# Side-chain swaps in a minibinder for orotate phosphoribosyltransferase

The target is orotate phosphoribosyltransferase from a Nitrososphaerota archaeon.

Target sequence: MIIDNGVFSLISNDKLNNLVNALIECQSFKFGNYTLSSGKTSSYYLDLRLIQSYPKYHKIILESYIDLIKNLGMDSFDYVCGIATAGLIYSVPIANSLNKPHVYIRKSKKGYGRERNLEGNLKNNSKVLLIDDVFTSGSSLIDGFNIIHDSGSKVSNSLVLIDRLETSHSIFDSINMKLLSVTNIVDIANILHSKSIIDDNQKNLVLANIID

Starting binder: MKFKLSLVKAMANGYQLIITTEDETYYYFVYEIKGKYHLEKITVNKEGFIESKTFRKLTDEEIEE

Predicted structure:
């Protein structure tokens, strides 16, 4: 956690700029007209899977996750758990770097039982930190929470790189889970705008789906 | 909780509201996006660890003046 010019922040301006540069250089952020898997439209596309092919930028992103996890507290969890598939790109190397055991939630398919979607050895009554790349609807995180709870363990926190700010965190109230993010679409859009990568109209379009 | 409009405008221009209780410290940020104010709240416990980070739009009823 950083005090900069007397202002507290979770991520320094330099680190946030490096993160946004990684998104640009890896083509993980694109402005345009997209239909998301949910069927909703968006003026931008995020594909954080592409970052794994760029070791320099993959390391920068991993360091930003790890910094936030240290601010959450290393004793707040026993296991790191990734949401397949994009979440694994980050959760596996995070767990390895922190010397924490890892399990993961397999992508669910119609007809499969929920119990078969947990991969790895998870001890009963463990504290599990869920990791994904982007928060959009939250359905994968809720499914991951339920799978961990059904196995006899607990999830108090989930963590993503980017919160799209399209879905209220209140969806987690009934399961008593908190979501943390390294950054959000507002911070990203502001930096893209300051770099003249998007203009005022494009910034308004990027931010059009932010929750009311 | 209700906020004075003058305070909301100050926070949107870089003023950070900090409220410290016996157990927790709250860091508030405001962003003006498309003519509407949004509140970010970061909660830190007395051991210095993050408890939560939330973001939502301030309603007109939450802004006094």
């Amino acid at each position: 956690m950083i005090i900069d010019n007397g202002v507290f922040s979770l991520i320094s301006n330099d680190k946030l700029n490096n993160l946004v540069n990684a998104l640009i250089e890896c083509q993980s952020f694109k402005f345009g007209n997209y239909t998301l898997s949910s069927g909703k439209t968006s003026s931008y596309y995020l594909d954080l899977r592409l970052i794994q092919s760029y070791p320099k930028y993959h390391k920068i992103i991993l360091e930003s996750y790890i910094d936030l996890i240290k601010n959450l507290g290393m004793d707040s969890f026993d296991y790191v758990c990734g949401i397949a598939t994009a979440g694994l790109i980050y959760s596996v190397p995070i767990a390895n770097s922190l010397n924490k055991p890892h399990v993961y939630i397999r992508k669910s398919k119609k007809g499969y039982g929920r119990e078969r979607n947990l991969e790895g050895n998870l001890k009963n009554n463990s504290k599990v930190l869920l990791i994904d790349d982007v928060f959009t609807s939250g359905s994968s995180l809720i499914d991951g929470f339920n799978i961990i709870h059904d196995s006899g363990s607990k999830v108090s926190n989930s963590l993503v790189l980017i919160d799209r700010l399209e879905t209220s965190h209140s969806i987690f109230d009934s399961i008593n889970m908190k979501l943390l993010s390294v950054t959000n679409i507002v911070d990203i859009a502001n930096i893209l705008h300051s770099k003249s990568i998007i203009d005022d109209n494009q910034k308004n379009l990027v931010l059009a789906n932010i929750i009311d | 909780m209700k906020f004075k409009l003058s305070l909301v405008k100050a926070m949107a221009n870089g003023y950070q509201l900090i409220i410290t209780t016996e157990d927790e410290t709250y860091y508030y940020f405001v962003y003006e996006i498309k003519g509407k104010y949004h509140l970010e709240k970061i909660t830190v416990n007395k051991e210095g660890f993050i408890e939560s980070k939330t973001f939502r739009k301030l309603t007109d009823e939450e802004i006094e003046e």

Every structure and binding effect described here comes from computation, not experiment.

## 1. Binder Phe49

Suppose someone swaps phenylalanine 49 to leucine. Is that an upgrade? No, a predicted downgrade from the template, meaning the best design so far. Both side chains reach from a loop to the target's Leu72 and Gly73, but the broader ring probably covers them better.

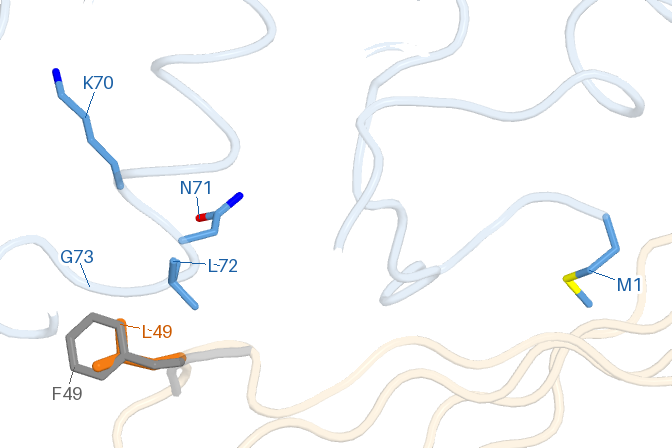
Phenylalanine 49 (gray) to leucine (orange), with target residues including Leu72 and Gly73 in blue. The close-ups each come from a single predicted structure, whose polar contacts are dashed; the description keeps to bonds found in a majority of the models.

## 2. Binder Ile33

Would isoleucine 33 to lysine make binding worse or better? Much worse, by prediction. Ile33, on strand 2, nestles against the target's Val186, Leu207 and Ile210. The variant has no reliable pose, plausibly because this greasy patch cannot accommodate a charge.

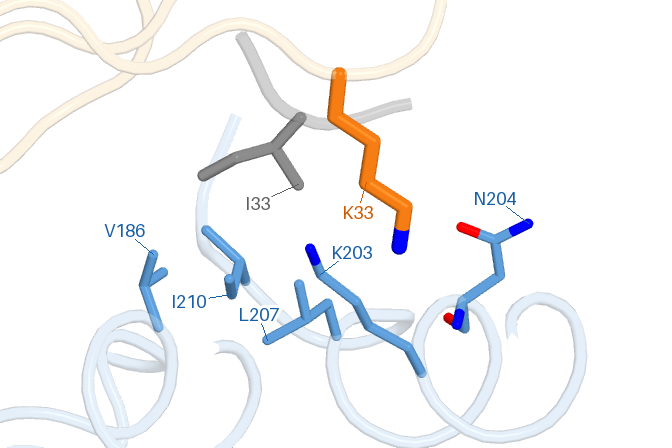
Isoleucine 33 to lysine, overlaid on the earlier pose, near target Val186, Leu207 and Ile210.

## 3. Binder His38

How does binding shift, if at all, with histidine 38 to tyrosine? Predicted binding shifts upward, and this becomes the template. On strand 3, histidine only grazes the target's Ile210 and Ile211, whereas the larger tyrosine rests against Ile210. Binder Lys36 and Lys57 also gain salt bridges to target Asp212, which may help, although binder Lys34 loses its hydrogen bond to the target's Ala208 backbone.

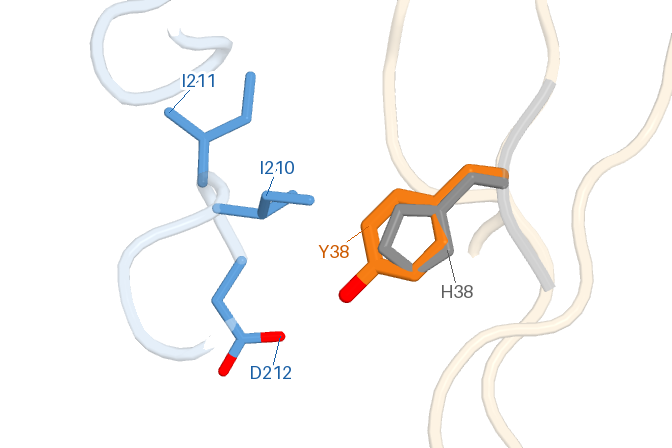
Histidine 38 to tyrosine, beside target Ile210, Ile211 and Asp212.

## 4. Binder Glu24

Glutamate 24 to glutamine: good idea or bad for binding? Bad; predicted binding drops. Neither residue at this strand 2 position touches the target steadily, so contacts do not explain the loss.

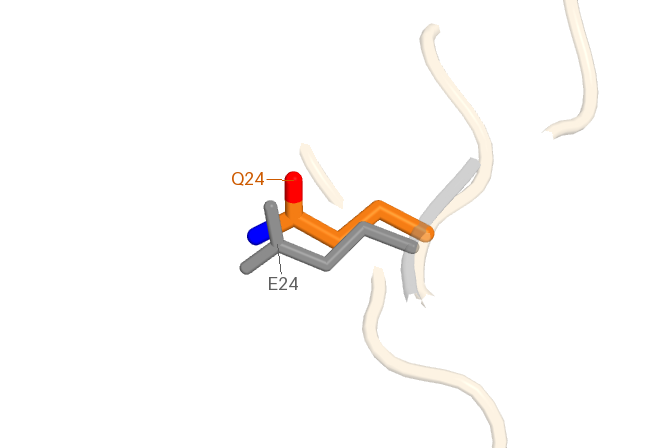
Glutamate 24 to glutamine, with no target residue close enough to draw.

## 5. Binder Ile33 and Phe49

Up, down or flat: binding after isoleucine 33 to tyrosine plus phenylalanine 49 to glutamine? Far down, in the prediction, with no dependable pose. Tyrosine may crowd the target's Val186 and Leu207, while polar glutamine may poorly replace the ring on its Leu72 and Gly73. Either swap could be responsible.

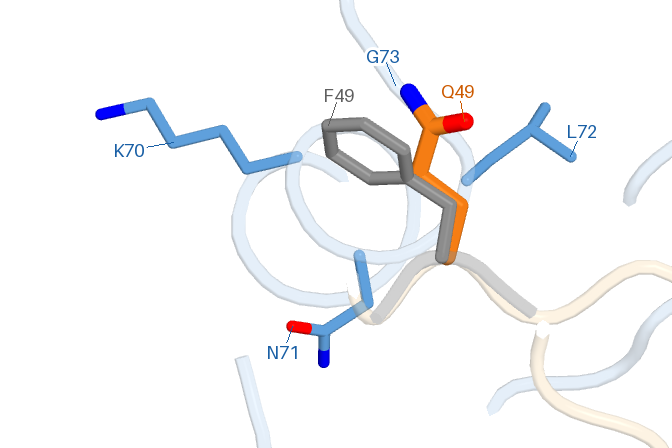
Phenylalanine 49 to glutamine, overlaid on the earlier pose, near target Leu72 and Gly73.

## 6. Binder Lys53

Would the lysine 53 to glutamate variant bind more weakly than the template, or more strongly? Much more weakly, the model predicts. From strand 4, lysine lies against the target's Leu10 and hydrogen-bonds to its Ser181 backbone. Shorter, negative glutamate probably suits neither contact, and the variant's placement is uncertain.

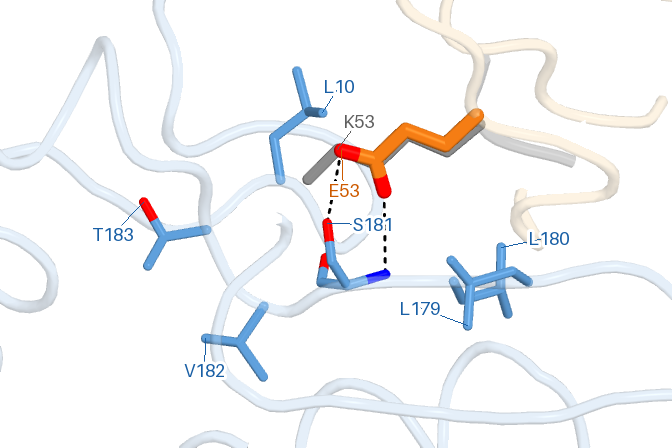
Lysine 53 to glutamate, near target Leu10 and Ser181.

## 7. Binder Gln16

Suppose we swap glutamine 16 to arginine. Is that an upgrade? No, a large predicted downgrade. This loop glutamine contacts the target's Val7 and Phe8 and hydrogen-bonds to the Phe8 backbone. Arginine still touches Phe8 but trades the rest for a salt bridge and backbone hydrogen bond with target Asp4. Binder Ser52 gains target Lys178, while binder Ile42 loses Phe8. The new charge pair apparently cannot repay the disturbed fit around Phe8.

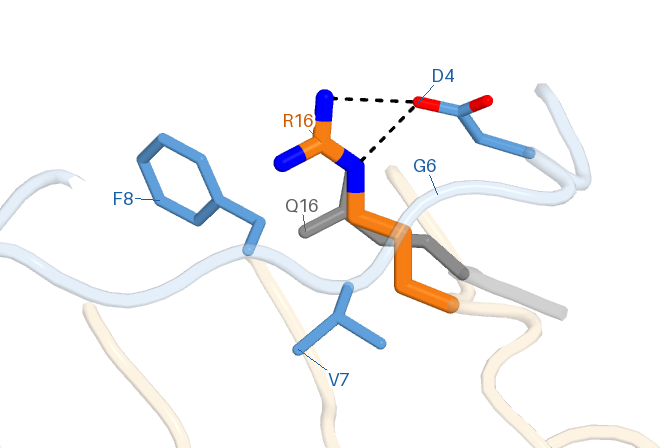
Glutamine 16 to arginine, with target Asp4, Val7 and Phe8.

## 8. Binder Gly48 and Thr54

Would glycine 48 to tryptophan with threonine 54 to tyrosine worsen binding or improve it? It is predicted to worsen greatly. Gly48, in a loop, only brushes the target's Met1 and Asn71, and Thr54, on strand 4, its His169. With both enlarged, no convincing pose emerges. Crowding or lost glycine flexibility could explain this, but neither swap is tested alone.

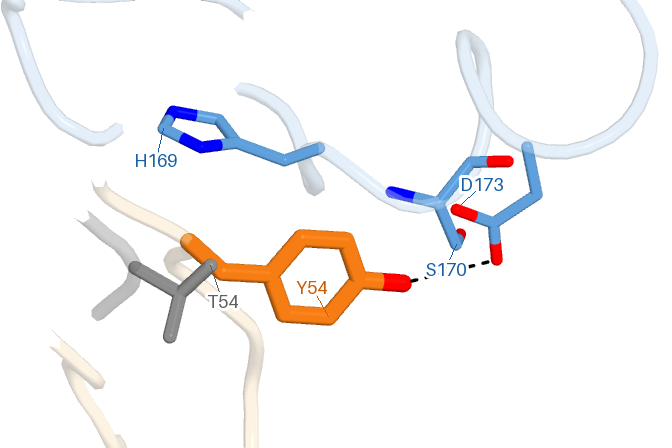
Threonine 54 to tyrosine, near target His169, Ser170 and Asp173.

## 9. Binder Tyr31 and Lys53

How does binding shift with tyrosine 31 to phenylalanine and lysine 53 to tyrosine? It shifts sharply downward in the model. On strand 2, Phe31 keeps the target's Val186 but lacks the hydroxyl that bonded to its Asp187. Tyr53 keeps target Leu10 and hydrogen-bonds to Asn184 instead of Ser181. Binder Val44 gains contact with target Phe8 as Phe29 loses it. The altered polar contacts may matter, though the swaps cannot be judged separately.

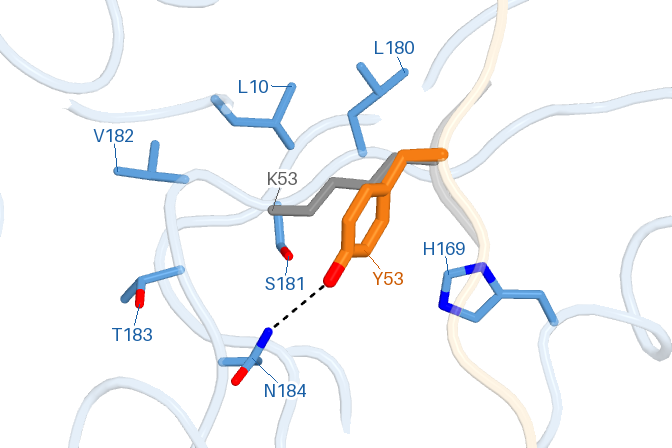
Lysine 53 to tyrosine, near target Leu10, Ser181 and Asn184.

## 10. Binder Tyr27

Tyrosine 27 to lysine: good idea or bad? Bad; predicted affinity falls steeply, and the pose becomes unreliable. Tyr27, on strand 2, leans on the target's Phe8, and a flexible, charged chain probably cannot replace that ring-to-ring contact.

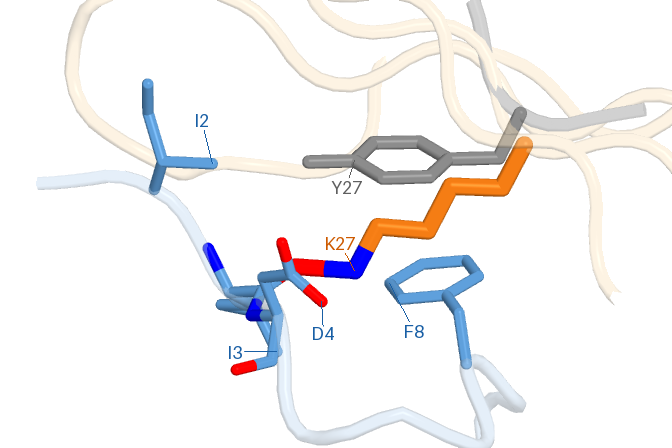
Tyrosine 27 to lysine, near target Phe8.

## 11. Binder Phe49

Up, down or flat after phenylalanine 49 to valine? Predicted binding goes far down, without a credible pose. Valine is shorter than leucine and may not reach the target's Leu72 and Gly73. The trend from phenylalanine through leucine to valine suggests that size matters here.

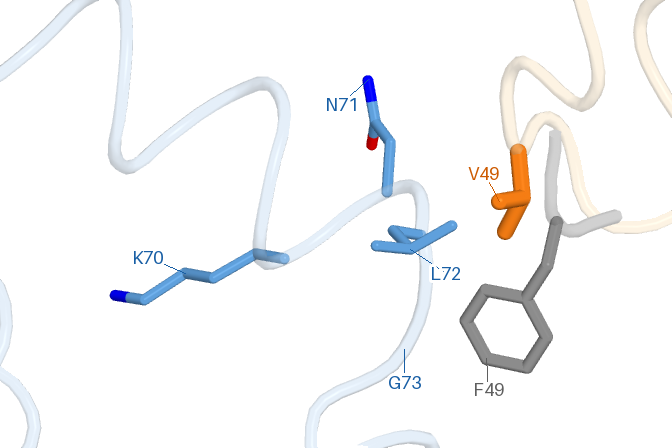
Phenylalanine 49 to valine, near target Leu72 and Gly73.

## 12. Binder Ile42

Would the isoleucine 42 to tryptophan variant bind more weakly or more strongly? It is expected to bind far more weakly. Ile42, on strand 3, fits against the target's Phe8 and Leu10. Tryptophan is also hydrophobic but probably too bulky, and the model cannot place the variant confidently.

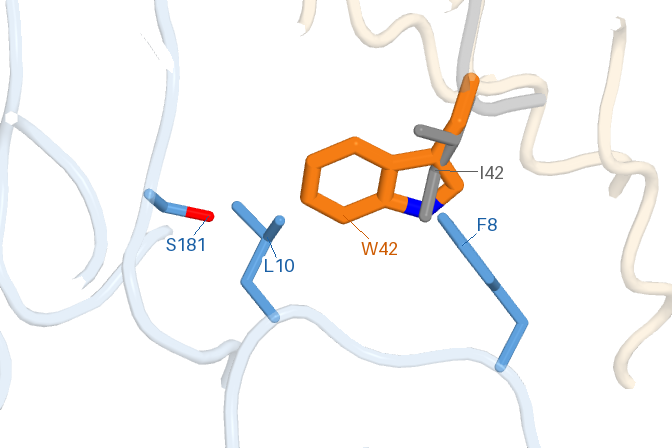
Isoleucine 42 to tryptophan, near target Phe8 and Leu10.

## 13. Binder Tyr31

Suppose someone swaps tyrosine 31 to lysine. Is that an upgrade? Yes, a predicted upgrade, and the new template. Lysine's carbon chain preserves contact with the target's Val186, while its charged tip turns the hydrogen bond with Asp187 into a salt bridge, the likely benefit. Meanwhile, target Asp212 gains a hydrogen bond from binder Tyr38 and loses its salt bridge with Lys57.

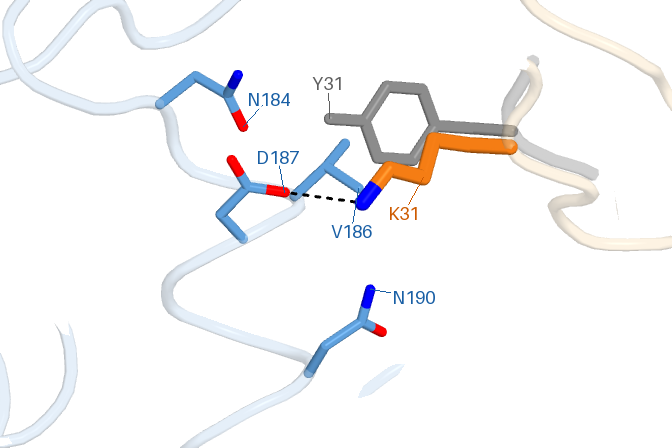
Tyrosine 31 to lysine, beside target Val186 and Asp187.

## 14. Binder Lys31

Would lysine 31 to leucine make binding worse or better? Much worse, by prediction, with no trustworthy pose. Leucine could suit the target's Val186 but, unlike tyrosine or lysine, offers its Asp187 no partner. This position seems to need a polar tip.

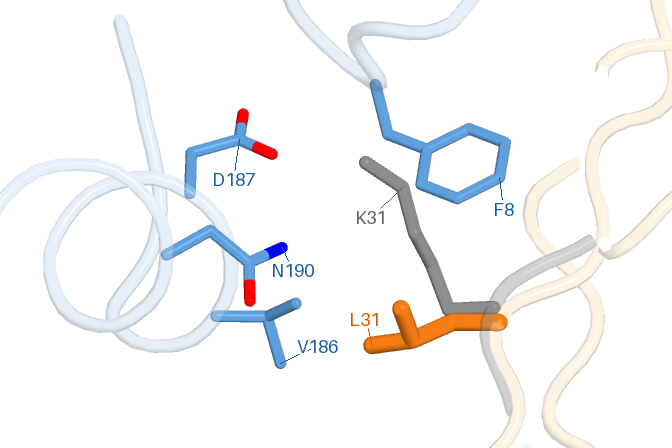
Lysine 31 to leucine, near target Val186 and Asp187.

## 15. Binder Lys57

How does binding shift with lysine 57 to leucine? Predicted binding stays about level, so the template keeps lysine. Both side chains touch the target's Asp212 from strand 4. With the salt bridge already gone, the charge here seems to add little.

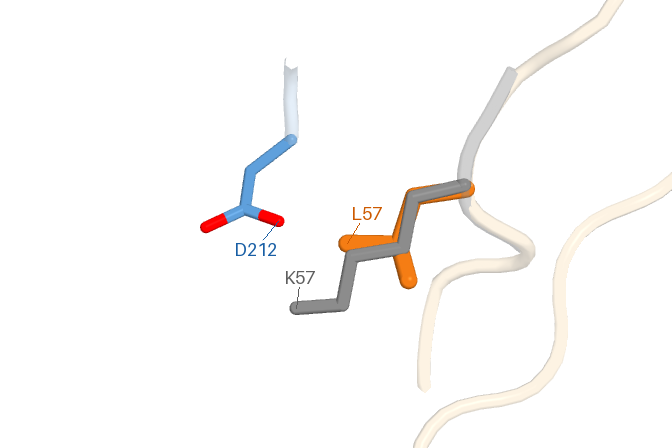
Lysine 57 to leucine, beside target Asp212.

## 16. Binder Phe29 and Ile33

Phenylalanine 29 to glutamine with isoleucine 33 to valine: good idea or bad? Good; predicted affinity rises, and both swaps enter the template. Val33 retains the target's Val186, Leu207 and Ile210. On the same strand, Gln29 gives up target Phe8 and only skims Val7, while binder Val44 picks up Phe8. Binder Ile50 loses target Met1, and Lys53 loses its bond to the Ser181 backbone, so that bond appears dispensable. The contacts do not clearly explain the gain, and neither swap can be credited alone.

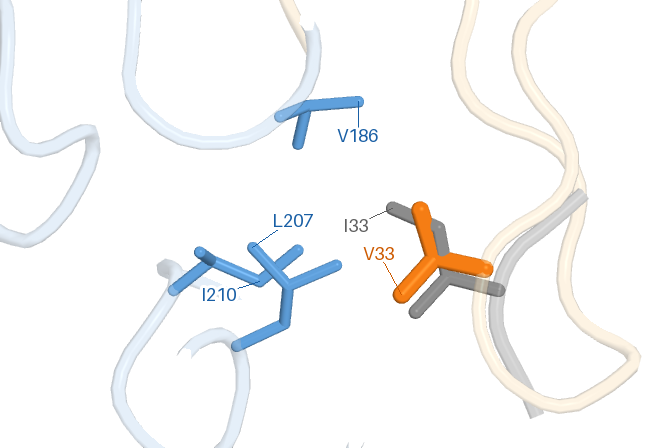
Isoleucine 33 to valine, with target Val186, Leu207 and Ile210.

## 17. Binder Phe55

Up, down or flat after phenylalanine 55 to serine? Far down, according to the prediction. From strand 4, the ring covers the target's Leu165 and Val186. Small, polar serine probably leaves them bare, and the variant finds no reliable pose.

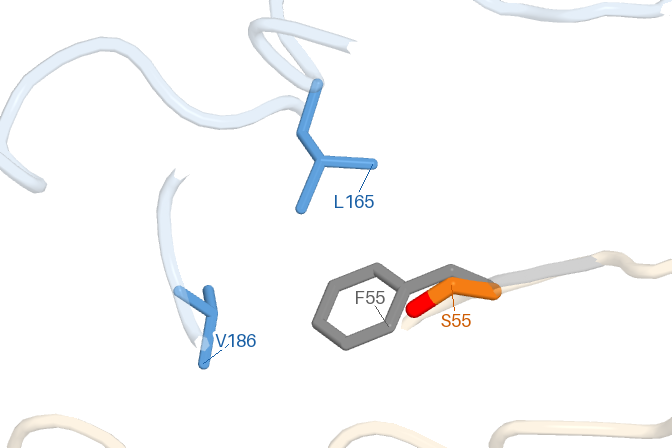
Phenylalanine 55 to serine, overlaid on the earlier pose, near target Leu165 and Val186.

## What this target wants

The best design is variant 16, carrying phenylalanine 29 to glutamine, tyrosine 31 to lysine, isoleucine 33 to valine and histidine 38 to tyrosine. It has a confidently modelled interface and is predicted to bind far better than the starting binder.

Final binder: MKFKLSLVKAMANGYQLIITTEDETYYYQVKEVKGKYYLEKITVNKEGFIESKTFRKLTDEEIEE

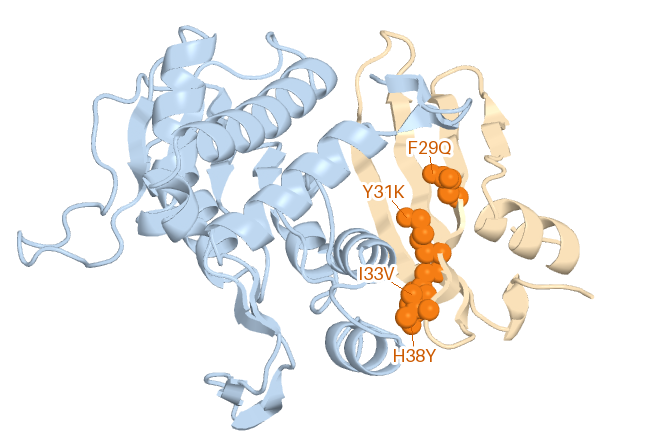
The final complex, with the target pale blue, the binder pale orange and changed side chains as orange spheres.

The predictions favor hydrophobic side chains sized to each patch. Binder positions 27, 49 and 55 suit aromatic rings, facing the target's Phe8, Leu72 and Leu165 respectively, and Tyr38 suits its Ile210. Compact, branched residues fit at 33, against target Val186, Leu207 and Ile210, and at 42, against target Phe8 and Leu10.

Among polar binder residues, they favor Gln16 for the target's Phe8 backbone, Lys31 for its Val186 and Asp187, and Lys53 along its Leu10. Position 57 accepts lysine or leucine.

They argue against lysine at 27 or 33, smaller residues at 49 or 55, tryptophan at 42, leucine at 31, glutamate at 53, glutamine at 24, and enlarging 48 and 54 together. As arginine at 16 suggests, a new salt bridge is a poor trade if it disturbs the surrounding fit.